# Designing a minibinder for RteC

The target is the bacterial protein RteC.

Target sequence: MSLIFWEHHLFASWKKNRLKKTYQRKAILFLESEIDLLKFTFRQTNQLINKNVIPYNSKVYFVPKSQGLGIDSVGEFAVSFELSGQFFNEEGNPAPYIHIAHALEQAFNFTFGDAHKSKERVFKRKPYNLTKALDYLKNLIVRESRKKKMKKDDFVNR

Starting binder sequence: SKEEAKIRLKEVEKEYDELNDDMDEVVKLYKAGDLTEDEFKWLDNMDTAISNAMELEMAILEKMIN

All structures and binding outcomes here are computed predictions, not measurements.

## The target helix from K16 to L37

Would N20L+L43Y+A59S make a stronger or a weaker candidate for binding? Stronger, the prediction suggests, so this variant becomes the parent sequence. On binder helix 2, Y43 keeps leucine's contacts with target K20 and Y23, reaches target L19, and hydrogen bonds to the backbone of target K16 and K20. On helix 1, L20 settles against target K124, which asparagine only grazed. S59 touches target I71 and F112 as alanine did. Better packing may explain the gain, but no substitution can claim it alone.

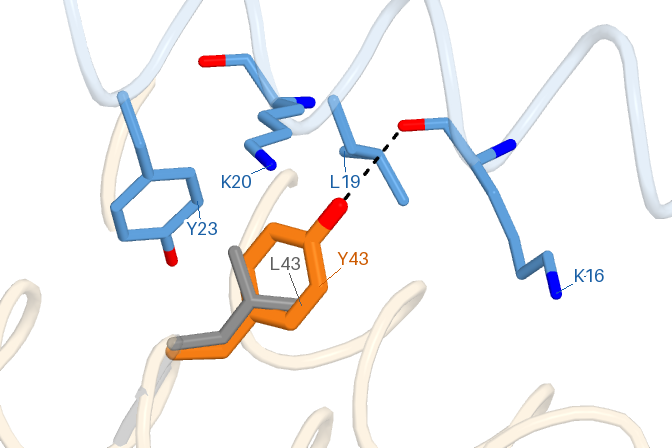
L43Y beside target K16, L19, K20 and Y23, with the old side chain gray, the new one orange and target residues blue. Throughout, dashed lines are the polar contacts of just the one model drawn; some don't hold up in repeat predictions, and the text doesn't count them.

Should D17L+E57K be a priority when choosing binders to make? No, predicted binding falls, and the parent sequence stays. Leucine at binder position 17 cannot keep aspartate's salt bridge to target K124. On helix 2, K57 still lies against target L37 but reverses the charge there. Binder E15 also loses its salt bridges to target R25 and K26. Removing acids probably suits this lysine- and arginine-rich surface poorly.

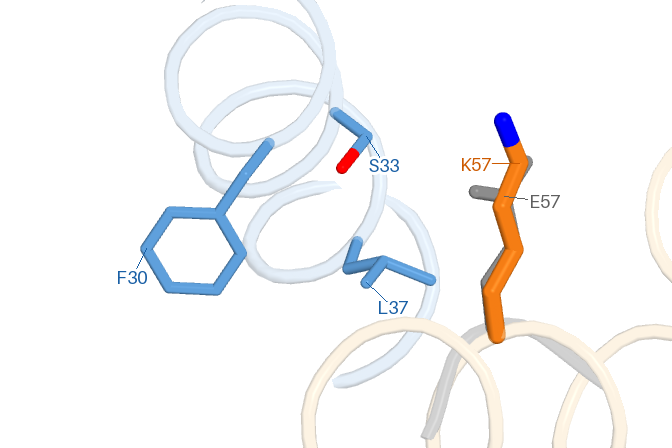
E57K with target F30, S33 and L37.

Does E15D+D47E give a better, worse or equivalent binder? A far worse one is predicted, although both substitutions preserve charge. The shorter binder D15 still pairs with target K26 but no longer with R25. The longer binder E47 gains a salt bridge to target K132, giving up aspartate's hydrogen bonds to target Y23 and N129. Side-chain reach seems to matter at one or both sites.

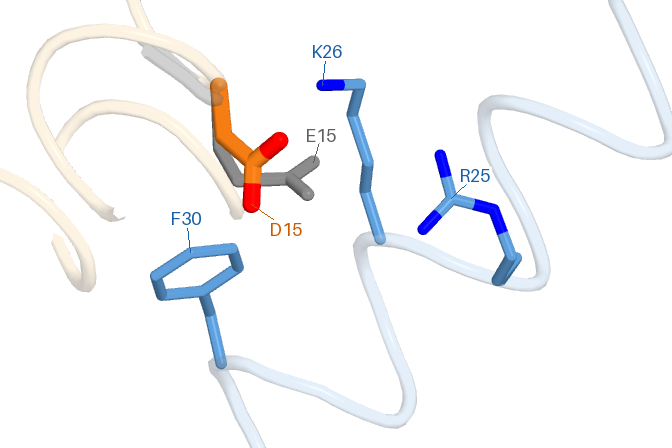
E15D with target R25, K26 and F30.

## Around the target's P64–G70 loop and the binder's turn

Does binding survive M23I+N52Q+E55Q intact? Yes, it is predicted to stay about the same, and the parent sequence is kept. Binder I23 loses methionine's contact with target Y128. On helix 2, Q52 still hydrogen bonds to the backbone of target G68 and G70, losing K65 but touching L69. Binder Q55 retains the bonds to the backbone of target I71 and D72 while removing a negative charge beside D72. Amides can serve these backbone groups, though easing the repulsion brings no evident net gain.

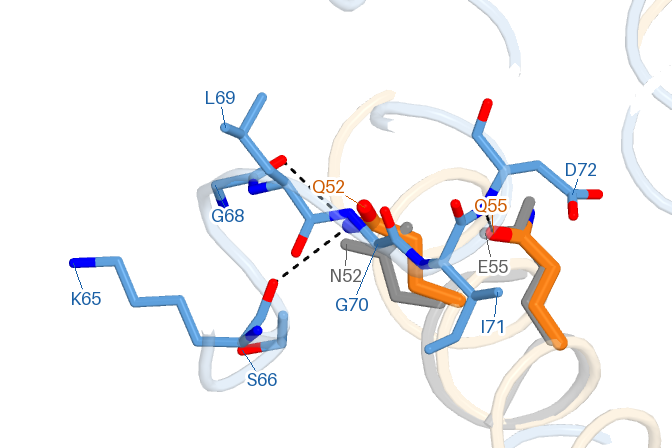
N52Q+E55Q with target K65, S66 and G68 through D72.

How does D34N+D44V compare with the parent sequence? It probably underperforms in the model and is set aside. In the loop between the binder's helices, N34 stays against target A12 but loses aspartate's hydrogen bond to target H8. On helix 2, V44 touches target Y128 without being able to hydrogen bond to it. Nearby, binder D47 loses its bond to target Y23. These polar losses are a plausible cause.

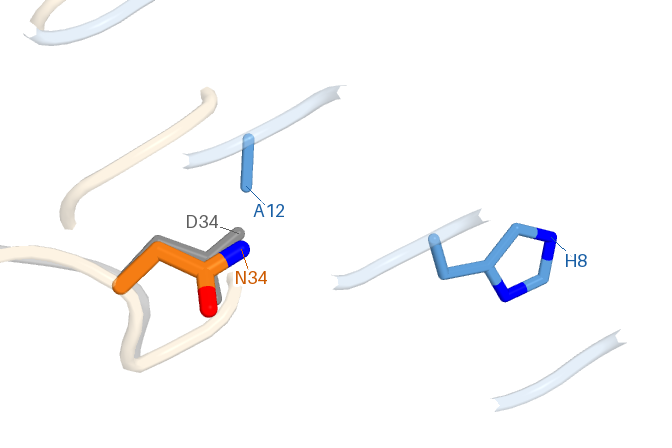
D34N with target H8 and A12.

What does A53V+E55Y do to the bound state? Its modelled stability is about unaltered, so neither substitution is carried forward. Binder V53 adds target L31 and S66 to alanine's contacts with F30 and E34. Binder Y55 exchanges the bonds to the backbone of target I71 and D72 for a hydrogen bond to target R125. The site at 53 seems to have room for a small branched side chain, although gains and losses could be cancelling.

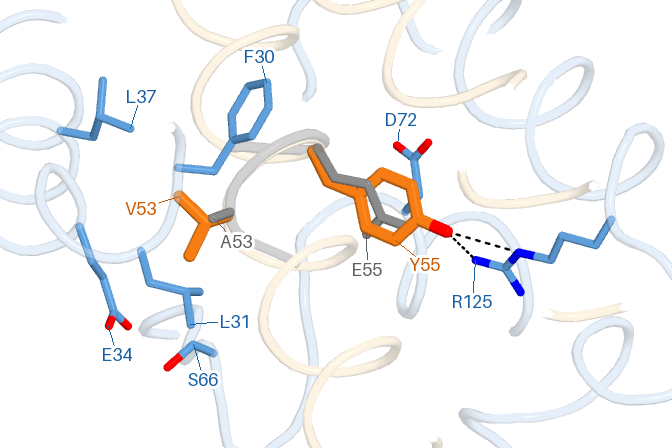
A53V+E55Y with target F30, L31, E34, L37, S66, D72 and R125.

## Along binder helix 2 and its neighbors on helix 1

Is D44I+S59Q a stronger or a weaker candidate? Weaker, by prediction, and it is dropped. Binder Q59 keeps serine's contacts, reaches target G113 and hydrogen bonds to target T111. However, binder I44 loses aspartate's hold on target Y128, and binder D47 disengages from target Y23. Both branched hydrophobic replacements at 44 thus accompany the loss of that Y23 bond, which may outweigh what glutamine adds.

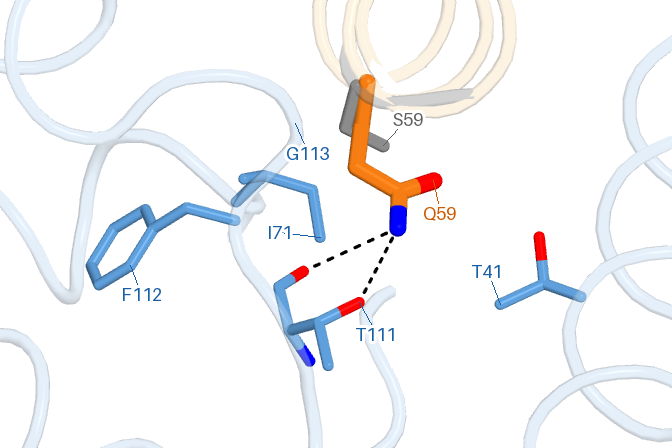
S59Q with target T41, I71, T111, F112 and G113.

Does Y16W+Y43E+E55F deserve priority? No, predicted binding falls sharply, and the parent sequence stands. The variant cannot be placed reliably on the target, so its contacts are unknown. In the parent sequence, binder Y16 rests against target R121, Y43 covers target L19, K20 and Y23, and E55 bonds to the backbone of target I71 and D72. Since tyrosine was tolerated at 55, the charge at the largely nonpolar 43 site and the bulk at 16 are likelier suspects.

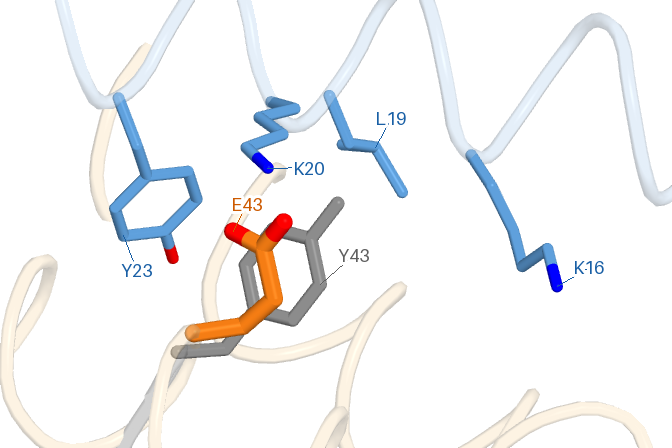
Y43E, with the variant laid onto the earlier design's pose, beside target K16, L19, K20 and Y23.

Is the binder better, worse or equivalent with L20Q+A53R? Worse, the model indicates, so both are discarded. Binder Q20 gives up leucine's contact with target K124 and only skims target R125, K126 and N129. Binder R53 stretches across target F30, L31, E34 and L37, hydrogen bonding to S33 and the F30 backbone. Those additions may not repay the cost of putting a long, charged side chain among hydrophobic residues, or of losing the leucine.

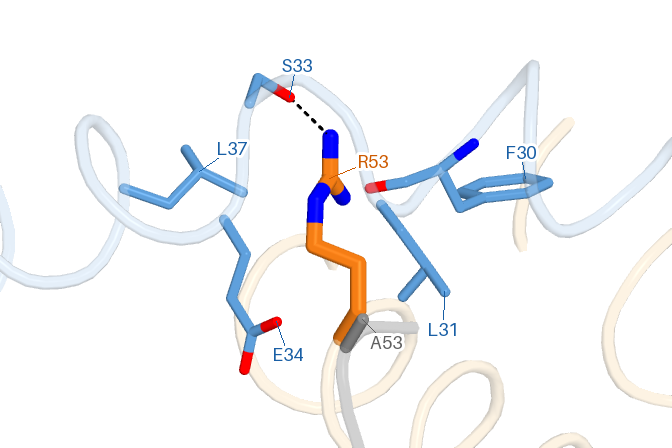
A53R with target F30, L31, S33, E34 and L37.

## The target's Y23 and Y128 region

Does binding come through M23F+Y43F intact? Yes, and it is predicted to improve, making this the new parent sequence. On helix 1, F23 keeps methionine's contact with target Y128 and extends to N129. On helix 2, F43 still covers target L19, K20 and Y23 without tyrosine's hydrogen bonds, which suggests the ring matters more than the hydroxyl. Binder M46 now meets target Y23. Binder D44 loses its bond to target Y128, so that bond appears dispensable in this setting.

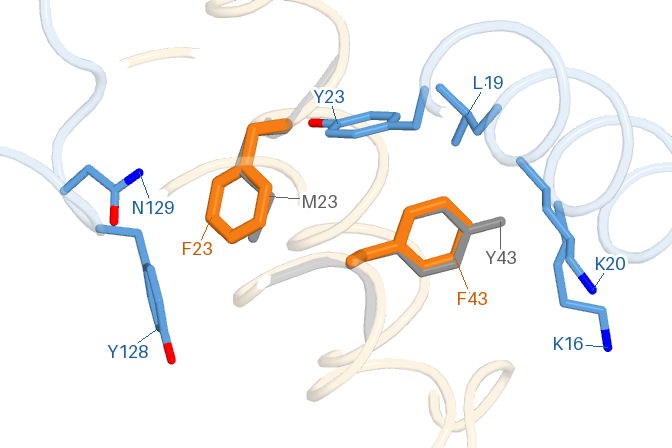
M23F+Y43F with target K16, L19, K20, Y23, Y128 and N129.

How does L19N+I50V+M54E fare against the parent sequence? It probably underperforms by a wide margin in the model and is not kept. Binder N19 hydrogen bonds to target K26 but abandons leucine's contact with target Y23. Of isoleucine's partners, target Y23, K26, A27 and L31, the smaller V50 retains only K26. Binder E54 leaves target F30, which methionine covered. Each substitution removes nonpolar contact from the same target helix, a likely source of the loss.

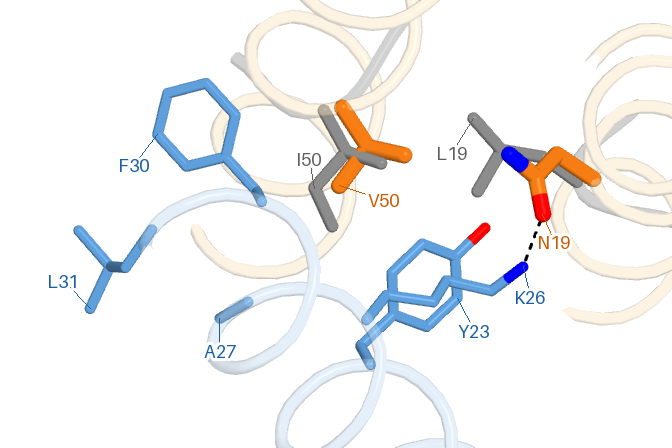
L19N+I50V with target Y23, K26, A27, F30 and L31.

How does Y16F+F43Y+M54Y affect the bound state? It is predicted to be greatly destabilized, so the parent sequence remains. The substituted residues themselves explain little: binder F16 still meets target R121, Y54 still meets target F30, and Y43 regains its bonds to the backbone of target K16 and K20. Elsewhere, binder V12 loses target F30, and binder E15 loses its salt bridges to target R25 and K26. Because Y43 served in an earlier parent sequence, suspicion falls more on 16 and 54.

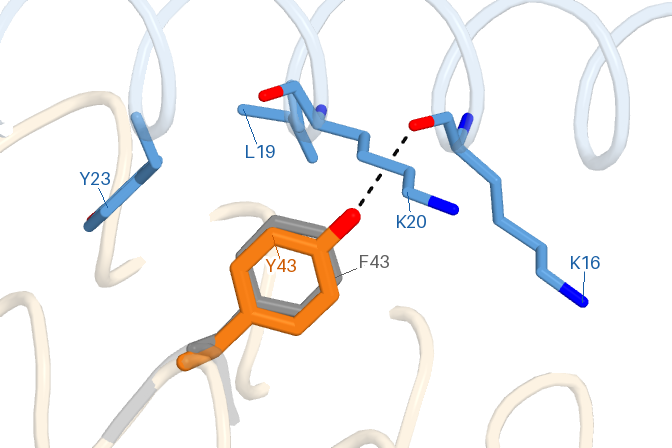
F43Y with target K16, L19, K20 and Y23.

## The target's L31–T41 face and the adjoining loop

Would E25Y+L56I be a stronger or a weaker candidate? Much weaker, according to the prediction, and it is left behind. On helix 1, Y25 lies against target K15 and L19 but cannot form glutamate's salt bridge to K15. On helix 2, I56 keeps leucine's contacts with target L37 and L38 and adds E34, P64 and I71. Meanwhile, binder S59 loses target I71, and binder D47 loses its bond to target Y23. The missing charge or isoleucine's different branching could be responsible.

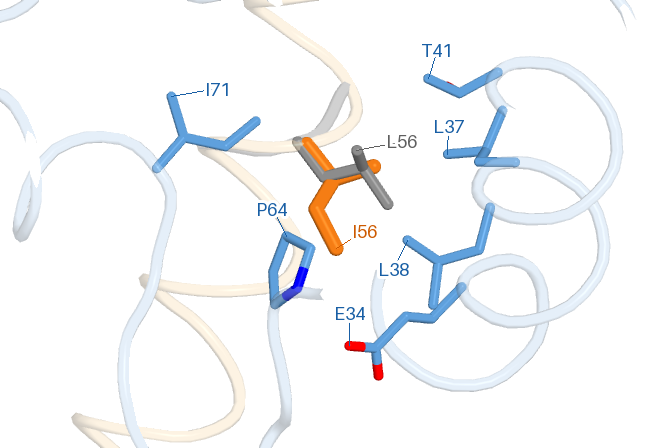
L56I with target E34, L37, L38, T41, P64 and I71.

Should F23A+A53D+L56Q be prioritized? No, a large fall in binding is predicted, and none is retained. Binder A23 keeps its backbone hydrogen bond to target Y23 but is too short to reach target Y128 and N129. Binder D53 loses target F30 and places an acid beside target E34. Binder Q56 gives up leucine's fit against target L37 and L38, leaving only glancing contacts. Lost hydrophobic packing and charge repulsion probably combine here.

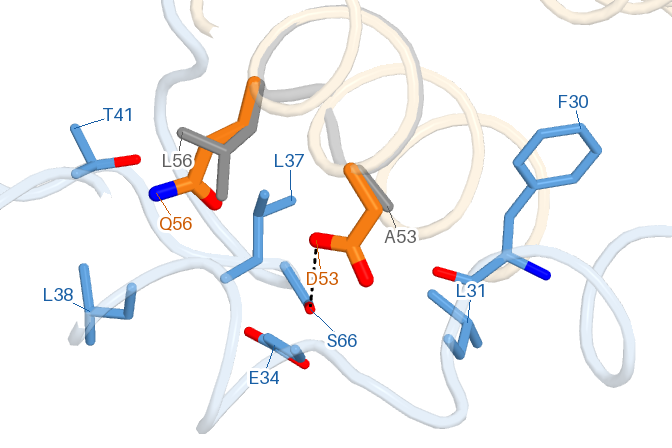
A53D+L56Q with target F30, L31, E34, L37, L38, T41 and S66.

Does F40Y+A49P leave the binder better, worse or equivalent? Worse, as computed, so the parent sequence is unchanged. Binder Y40 loses phenylalanine's contact with target Y128. Binder P49 still touches target L31 and S66 and adds Q67, but alanine's backbone-to-backbone hydrogen bond with S66 disappears. Proline has no backbone NH to donate and can distort a helix, so it may fit poorly in the middle of helix 2.

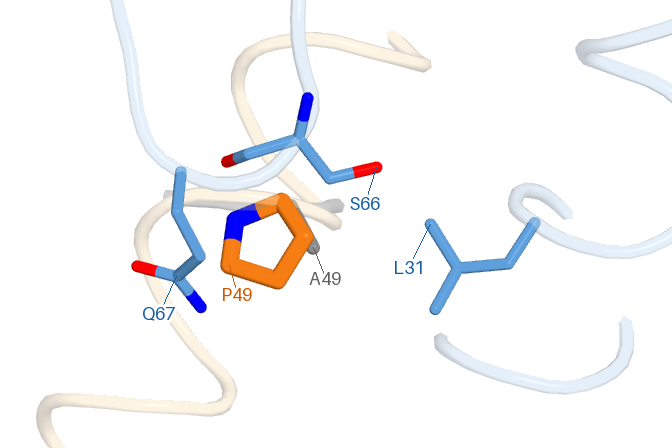
A49P with target L31, S66 and Q67.

Does binding stay intact with E4L+I60V? Yes, and the model expects it to improve, so this variant becomes the parent sequence. Near the start of binder helix 1, neither glutamate nor leucine at position 4 makes lasting contact with the target. Near the end of helix 2, V60 keeps isoleucine's contacts with target L37 and F40 but loses T41. The contacts do not explain the gain.

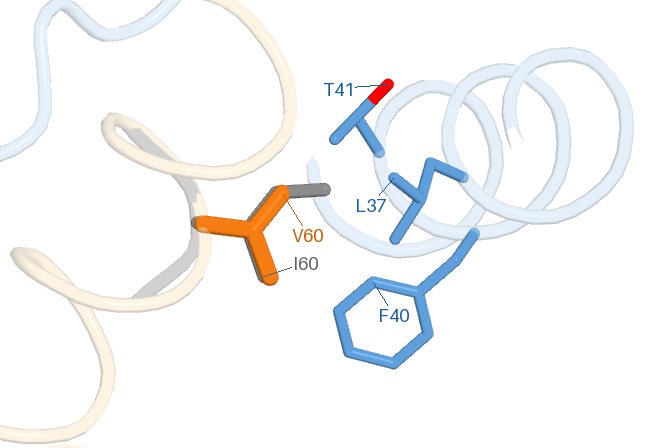
I60V with target L37, F40 and T41.

## The middle of binder helix 1

How does L19A+L20F+D24E measure up to the parent sequence? The prediction has it underperforming badly, and it is not adopted. Binder F20 adds target R125 to the K124 contact, and binder E24 gains a salt bridge to target K126. However, binder A19 only brushes target Y23 and K26, where leucine sat snugly, and binder E18 loses its salt bridge to target K26. As with asparagine at 19, losing leucine's packing may be the main cost.

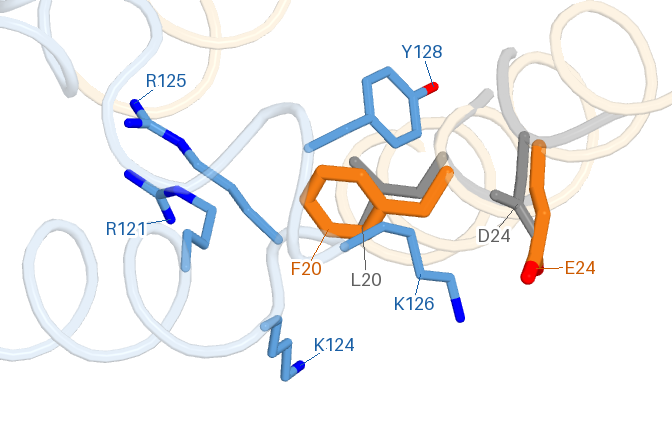
L20F+D24E with target R121, K124, R125, K126 and Y128.

## What RteC wants from a binder

The best design carries E4L+N20L+M23F+L43F+A59S+I60V. It is predicted to bind far better than the starting sequence, with a confidently modelled interface.

Best binder sequence: SKELAKIRLKEVEKEYDELLDDFDEVVKLYKAGDLTEDEFKWFDNMDTAISNAMELEMSVLEKMIN

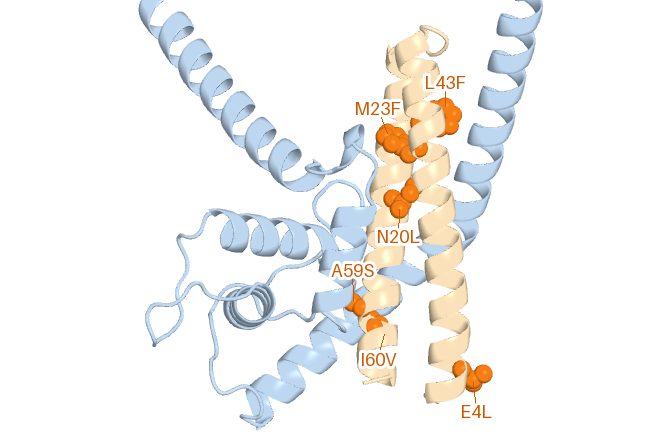
The whole final complex, with the target pale blue, the binder pale orange and side chains that differ from the start as orange spheres.

Every step combines substitutions, so preferences at single positions are inferences. The predictions favor hydrophobic cover along the target helix running from L19 to L38: leucine at binder positions 19 and 56, phenylalanine at 43, isoleucine at 50, methionine at 54, and alanine or valine at 53. On the target's K124–N129 side, they favor binder L20, F23 and F40, with Y16 against target R121.

Around these, the predictions favor acids of the right length: binder E15 for target R25 and K26, D17 for target K124, E25 for target K15, and D47 for target Y23 and N129. Binder A49 and N52 engage the backbone of the target's P64–G70 loop, while position 55 tolerates glutamine or tyrosine.

The predictions disfavor charge at binder positions 43, 53 and 54, small or polar replacements at 19, branched hydrophobic residues at 44, proline at 49, and isoleucine or glutamine at 56. New contacts rarely appear to compensate for losing the existing packing and salt bridges.